Side-chain swaps in an antibody Fv against the molybdopterin synthase sulfur carrier subunit

The target was the molybdopterin synthase sulfur carrier subunit from Pseudomonadota: MIRILYFASLRERLGSDGETVSDAPGSVAALRAALAARGGDWQQAFAGDQRVLVAVNQEMADDASLLKDGDEVGFFPPVTGG

The starting Fv, numbered sequentially along each chain, was: VH: EVQLVESGGGLVQPGGSLRLSCAASGFTLSFYDIHWVRQAPGKGLEWVASIRASIDATYYADSVKGRFTISADTSKNTAYLQMNSLRAEDTAVYYCARLPFLFYPDYDEDHAYWGQGTLVTVSS VL: DIQMTQSPSSLSASVGDRVTITCRASQSTNTLAAWYQQKPGKAPKLLIYSTSNLQSGVPSRFSGSRSGTDFTLTISSLQPEDFATYYCQQDYRGLVTFGQGTKVEIK

Structure prediction before any mutation:
Amino acid sequence: MIRILYFASLRERLGSDGETVSDAPGSVAALRAALAARGGDWQQAFAGDQRVLVAVNQEMADDASLLKDGDEVGFFPPVTGG
Amino acid sequence: EVQLVESGGGLVQPGGSLRLSCAASGFTLSFYDIHWVRQAPGKGLEWVASIRASIDATYYADSVKGRFTISADTSKNTAYLQMNSLRAEDTAVYYCARLPFLFYPDYDEDHAYWGQGTLVTVSS
Amino acid sequence: DIQMTQSPSSLSASVGDRVTITCRASQSTNTLAAWYQQKPGKAPKLLIYSTSNLQSGVPSRFSGSRSGTDFTLTISSLQPEDFATYYCQQDYRGLVTFGQGTKVEIK
């Protein structure tokens, strides 16, 4: 089980501040693709031009990062100066 | 204006139960982590429990696991701490707090809010 | 489980002194710290969040830093209103830990 958290303006864009996923995707890339496949606001956030940053267990991560059961995954927009 | 107001403290005998309430105003409770932090007389701060109501994620200090239950009613914008099997060492002022996201960004100018505290006394 | 060992437990200093308070985390993590000030009969007040960020409205004489597992709060020039107890705080995987506190007394 993976806990997903959404922060800053991403919460409003998705209408969600977090969710849990029982089927652990193998990687961050797989997770992004699964989220984007929902369409609508999810597709625009995760497959769009705007960059959404990711952290795994409070450490900055990238698409190649592996995910395992019990991981916390945080998604948030790039926020500079804020 | 953001406010957190605790209520429900009082005198209770060892082995008894008490329910604390934390009424939040000025923000949507489910968007943040709500914490209970206690302070025994003359002692330091001790974290007790937290909840993120949106994903039903709850966390407890080892000292209270199995005895205390944190919950939230998002329709009332209120968090609760159910305290069972109370012991003398549970005697403290109990604060409700919205603590900062240390790692993650947020938009708020003020990153922490604390209530005034409610006293729980466990004594024969 | 991460514990925060805060030192010293108390100190006395004069107005104008530089004061340094340290919290040591029990293990190396990528977590950050917060610092709080508490005066008698009052709820804690946030000073520093995310290790080094000054909370809005807090005087610039307060600062935070990190070296390895050591987190430090510094008051560059102690003022009479800084007489209080100070706490560090860390969170890790949903669990929160406070240091045991440092009481600062004015000589």

All structures and binding changes were computational predictions rather than measurements.

The first mutant, F to I at heavy position 101, produced no net change in predicted binding. Isoleucine packed against target F7 as phenylalanine had, suggesting that this contact did not require a ring. The starting design remained the incumbent, the best design so far.

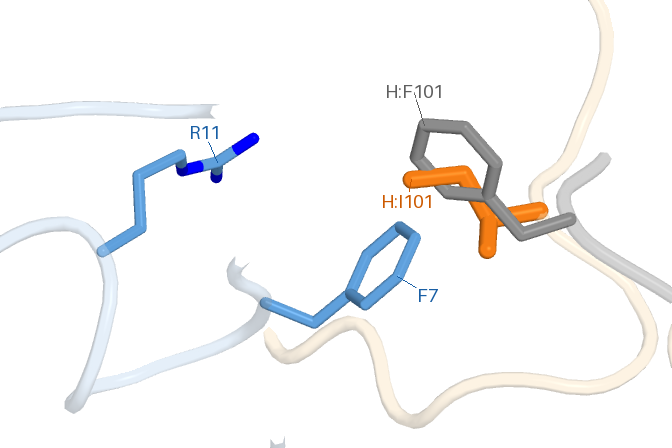
F to I at heavy position 101 beside target F7 and R11, with the old side chain gray, the new one orange and target residues blue. The close-ups each come from a single predicted structure, whose polar contacts are dashed; the discussion ignores those that don't recur across predictions.

Swapping I to L at heavy position 55 was predicted to be binding-neutral. Both isomers lay against target G18 and E19, and new contacts between light R93 and target N57 brought no evident advantage. Isoleucine was retained.

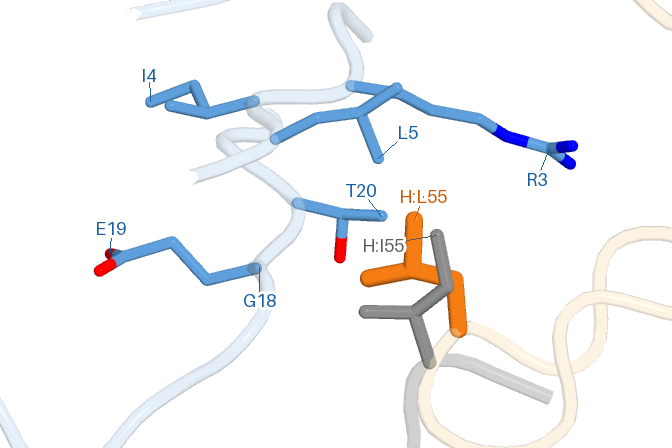
I to L at heavy position 55, with target G18, E19 and T20.

Three heavy swaps, R to Q at position 52, S to K at 54 and Y to W at 59, together decreased modelled affinity and were discarded. Previously, heavy R52 had packed against target L5, while heavy S54 and Y59 had hydrogen-bonded to target D17 and R3, respectively. Bulkier residues may have disrupted those bonds, but the mutant could not be placed reliably on the target.

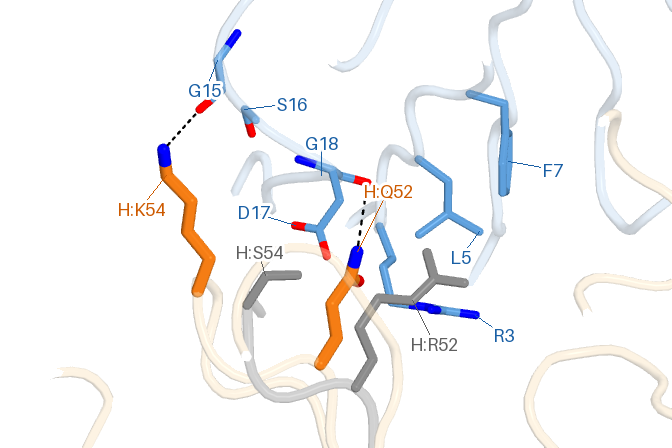
R to Q at heavy position 52 and S to K at 54, with target L5 and D17.

For the heavy swaps F to D at position 31, R to L at 52 and Y to P at 104, the predicted outcome was a loss of affinity, and the incumbent stood. Heavy Y104 had rested against target F7, Q58, G74 and F76 and hydrogen-bonded to E72. Proline offers neither an aromatic ring nor a hydroxyl, a plausible cause. However, the new pose was uncertain, and the packing of heavy F31 on target D17 and heavy R52 on target L5 was also at stake.

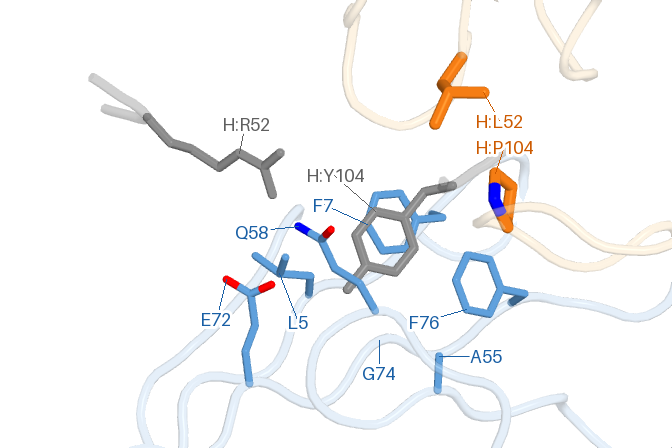
Y to P at heavy position 104 and R to L at 52, with target L5, F7, E72 and F76.

Introduced into the incumbent, F to M at heavy position 101, F to N at heavy 103 and R to S at light 93 produced a loss in computed binding. Heavy F103 had covered target A55, Q58, E59 and M60, a surface that small, polar asparagine probably suited less well. Heavy F101 had met target F7, and light R93 had only grazed target N57. No dependable structure emerged to separate the effects, and none of the swaps was kept.

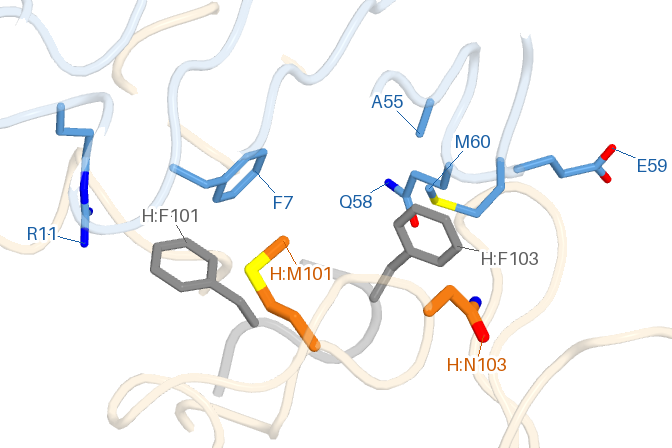
F to N at heavy position 103 and F to M at 101, with target F7, A55 and Q58.

The swap of T to D at light position 31 was neutral for predicted binding and was set aside. Threonine had just brushed target Q58 and aspartate made no lasting contact, so the position appeared peripheral.

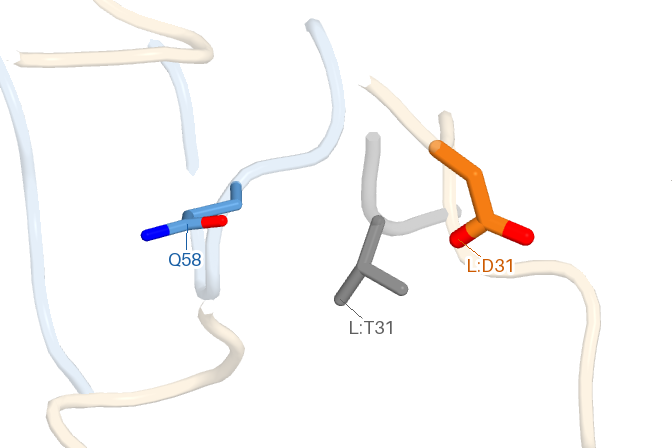
T to D at light position 31, with target Q58.

Within the heavy chain, F to P at position 101, F to S at 103 and Y to T at 107 lowered expected affinity. They removed the rings that had met target F7, the patch around A55 and Q58, and A8 and S9, respectively. Lost packing was a likely explanation, although the mutant's binding mode was unresolved and no single swap could be blamed. The incumbent was unchanged.

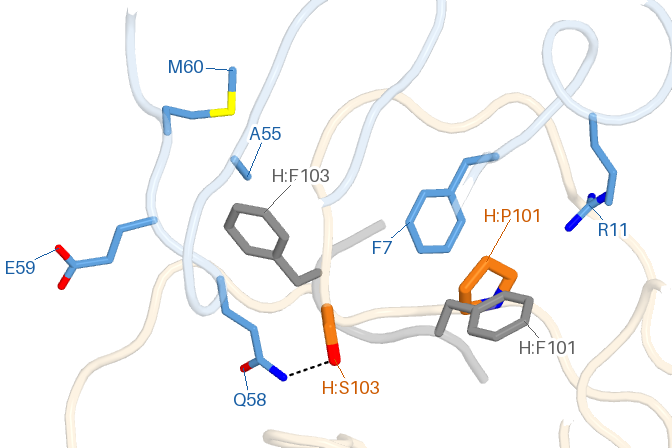
F to S at heavy position 103 and F to P at 101, with target F7, A55 and Q58.

For R to L at light position 93, the prediction was a gain of affinity, and this mutant became the incumbent. Where arginine had scarcely reached target N57, leucine packed against both N57 and Q58, although heavy F103 lost touch with target M60. A compact nonpolar side chain apparently fitted against these polar residues better than a long, charged one.

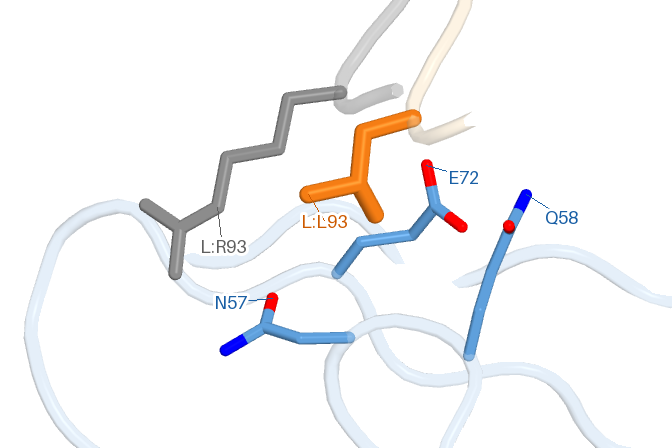
R to L at light position 93, with target N57, Q58 and E72.

Introduced into this new incumbent, P to L at heavy position 105 weakened predicted binding and was dropped. Proline had touched target A8, F76 and V79, whereas leucine reached only V79. The backbone hydrogen bond from heavy F31 to target R11 also disappeared, as did the packing of heavy Y107 against target S9. Proline's rigid ring may have held the loop in a shape matching the target.

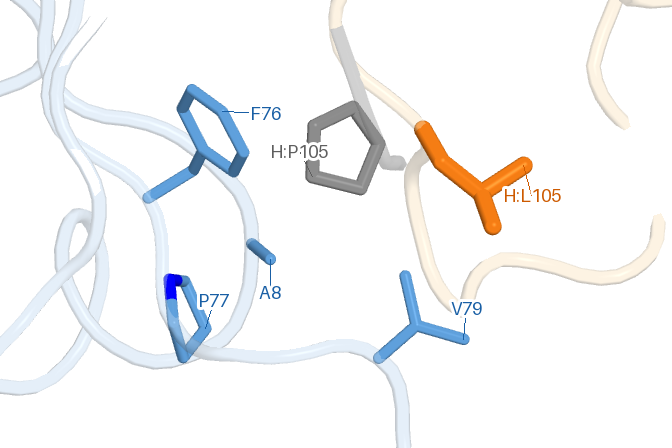
P to L at heavy position 105, with target A8, F76 and V79.

Swapping F to G at heavy position 31 was a gain for modelled binding and was carried forward. The backbone hydrogen bond to target R11 survived without the ring. Heavy R52 gained a salt bridge to target E72 and heavy I55 reached target L5, while heavy S54 lost its bond to target D17 and heavy Y107 its packing on target S9. Removing bulk perhaps allowed the neighbouring loops to settle differently.

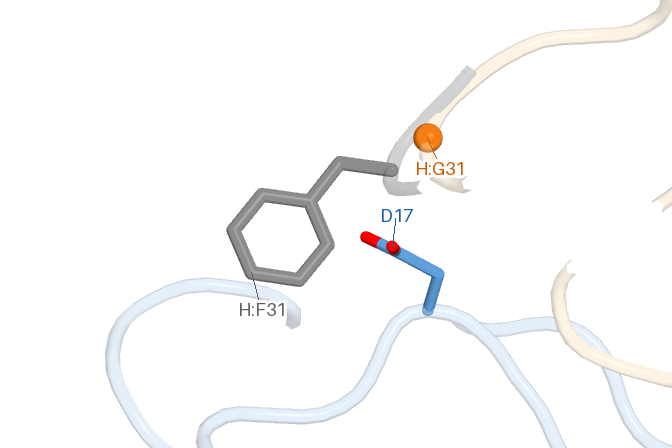
F to G at heavy position 31, with target D17.

The change of E to Y at heavy position 109 decreased computed affinity, and the incumbent held. Neither residue touched the target consistently, so the effect seemed indirect. Heavy D106 gained bonds to target A8 and R11, and heavy Y104 reached target L5. These gains apparently failed to offset the contacts lost between heavy G31, R52 and I55 and target R11, E72 and L5, respectively.

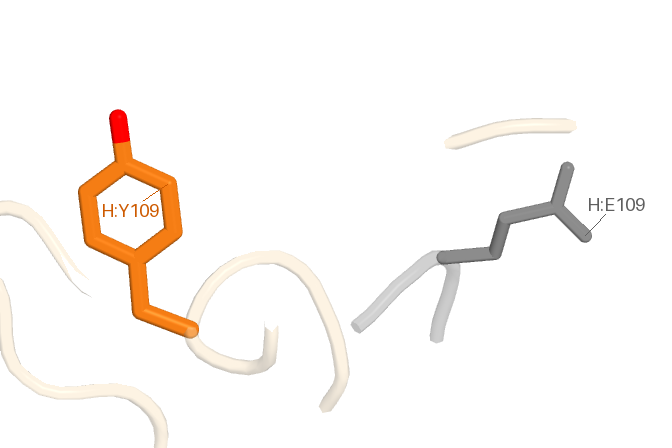
E to Y at heavy position 109, with the old binder overlaid on the new pose and no target residue near enough to draw.

For A to S at heavy position 53, D to E at heavy 108 and Y to R at light 92, predicted affinity was essentially unchanged, and the mutant was not adopted. Neither heavy position engaged the target steadily, before or after. At light 92, packing against target Q58 gave way to a hydrogen bond with the target N57 backbone and a salt bridge with E59, possibly an even trade.

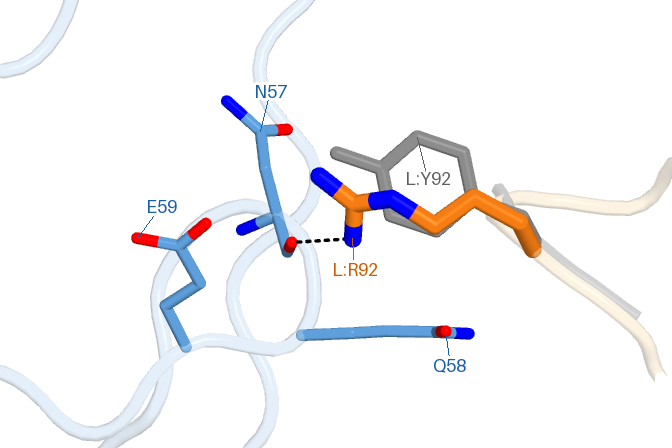
Y to R at light position 92 in the triple mutant, with target N57, Q58 and E59.

Introduced alone, Y to R at light position 92 produced no net change in expected binding. Arginine again exchanged packing on target Q58 for a bond to the N57 backbone, this time without the salt bridge. Either kind of contact seemed to serve, and tyrosine stayed.

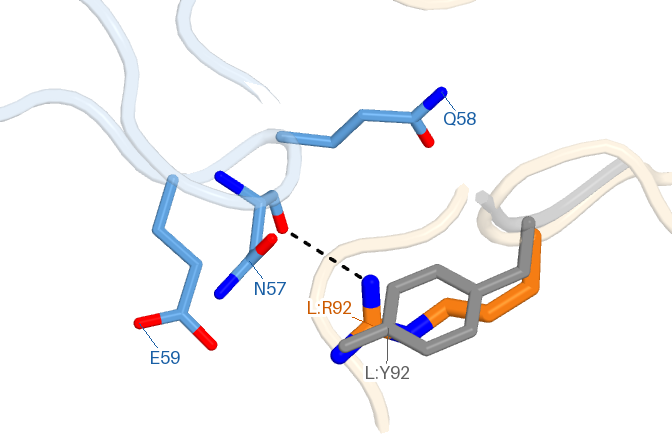
Y to R at light position 92 alone, with target N57, Q58 and E59.

Combining the heavy swaps F to I at position 101, D to E at 108 and E to Y at 109 was a large gain for predicted binding and gave a new incumbent. Heavy I101 kept the contact with target F7. Positions 108 and 109 had lacked stable contacts, but heavy E108 now packed against target R11, and heavy Y109 against target F7 and R11. Heavy R52 left target L5 and E72 for a salt bridge with D17, heavy S54 regained its bond to that aspartate, and heavy I55 formed a backbone hydrogen bond to target T20. Heavy G31 lost its bond to target R11.

The swap at 101 had been neutral alone, that at 109 unfavorable alone, and that at 108 part of a neutral mutant, so the swaps probably cooperated. The smaller isoleucine may have made room for tyrosine beside target F7, although no mutant isolated that pair.

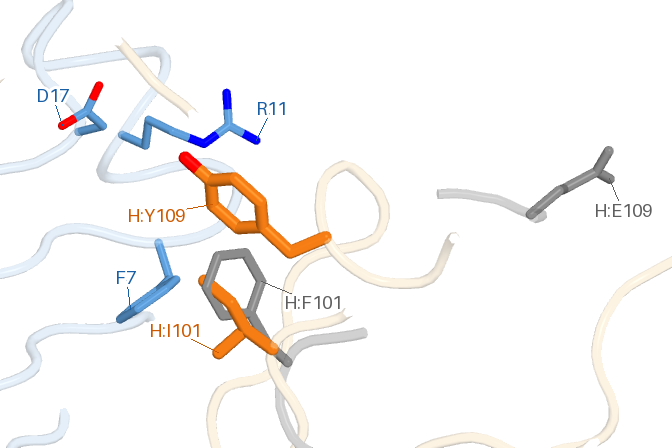
F to I at heavy position 101 and E to Y at 109, with target F7, R11 and D17.

The change of A to S at heavy position 53 reduced modelled affinity and was rejected. Neither residue held a contact with the target, but the bonds from heavy R52 and S54 to target D17, and from heavy I55 to target T20, all vanished. Serine may have disturbed the loop arrangement supporting them. Those bonds had been absent from the earlier incumbent, which could explain why this swap was tolerated in a triple mutant.

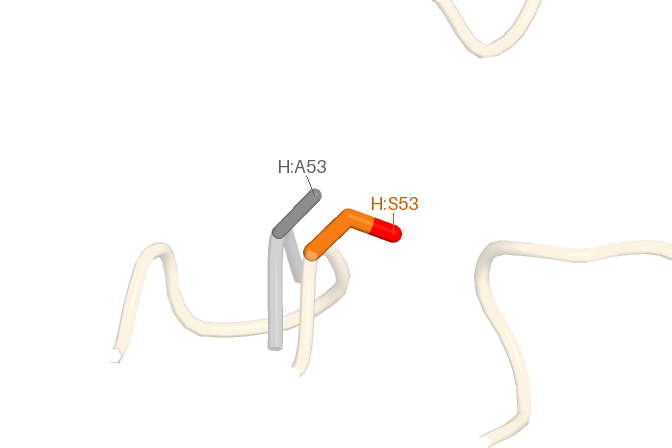
A to S at heavy position 53, with no target residue near enough to draw.

The best design overall therefore carried light L93 and heavy G31, I101, E108 and Y109, and was predicted to bind far better than the start, through a confidently modelled interface. Its sequence was: VH: EVQLVESGGGLVQPGGSLRLSCAASGFTLSGYDIHWVRQAPGKGLEWVASIRASIDATYYADSVKGRFTISADTSKNTAYLQMNSLRAEDTAVYYCARLPILFYPDYEYDHAYWGQGTLVTVSS VL: DIQMTQSPSSLSASVGDRVTITCRASQSTNTLAAWYQQKPGKAPKLLIYSTSNLQSGVPSRFSGSRSGTDFTLTISSLQPEDFATYYCQQDYLGLVTFGQGTKVEIK

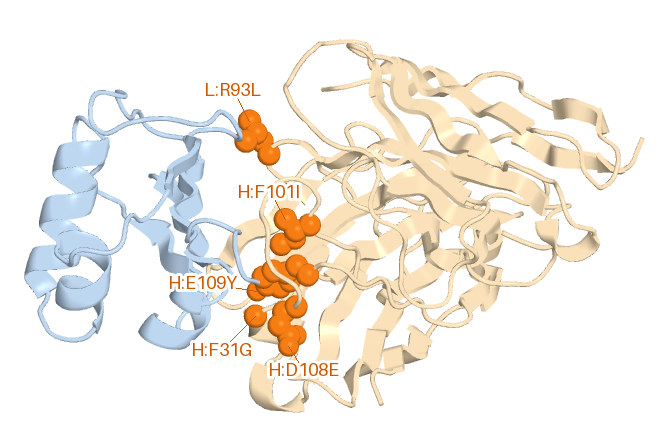
The final complex, with the target pale blue, the binder pale orange and side chains differing from the start as orange spheres.

The predictions favored an interface carried by the third heavy loop, with aromatic F103 against target A55 and Q58, Y104 spanning target F7 and F76 while bonding to E72, and rigid P105 against target F76 and V79. Around target F7 and R11, they favored heavy I101, E108 and Y109 as a set, alongside acidic heavy D106. Target D17 was matched by basic heavy R52 and the hydroxyl of heavy S54, target R3 by heavy Y59, and target G18 and E19 by an aliphatic residue at heavy 55. Leucine was preferred at light 93 and glycine at heavy 31. The predictions disfavored leucine at heavy 105, tyrosine at heavy 109 without its partners, serine at heavy 53 in the final design, and combined swaps that stripped the aromatic rings from heavy 103 or 104 or replaced heavy R52, S54 and Y59 together.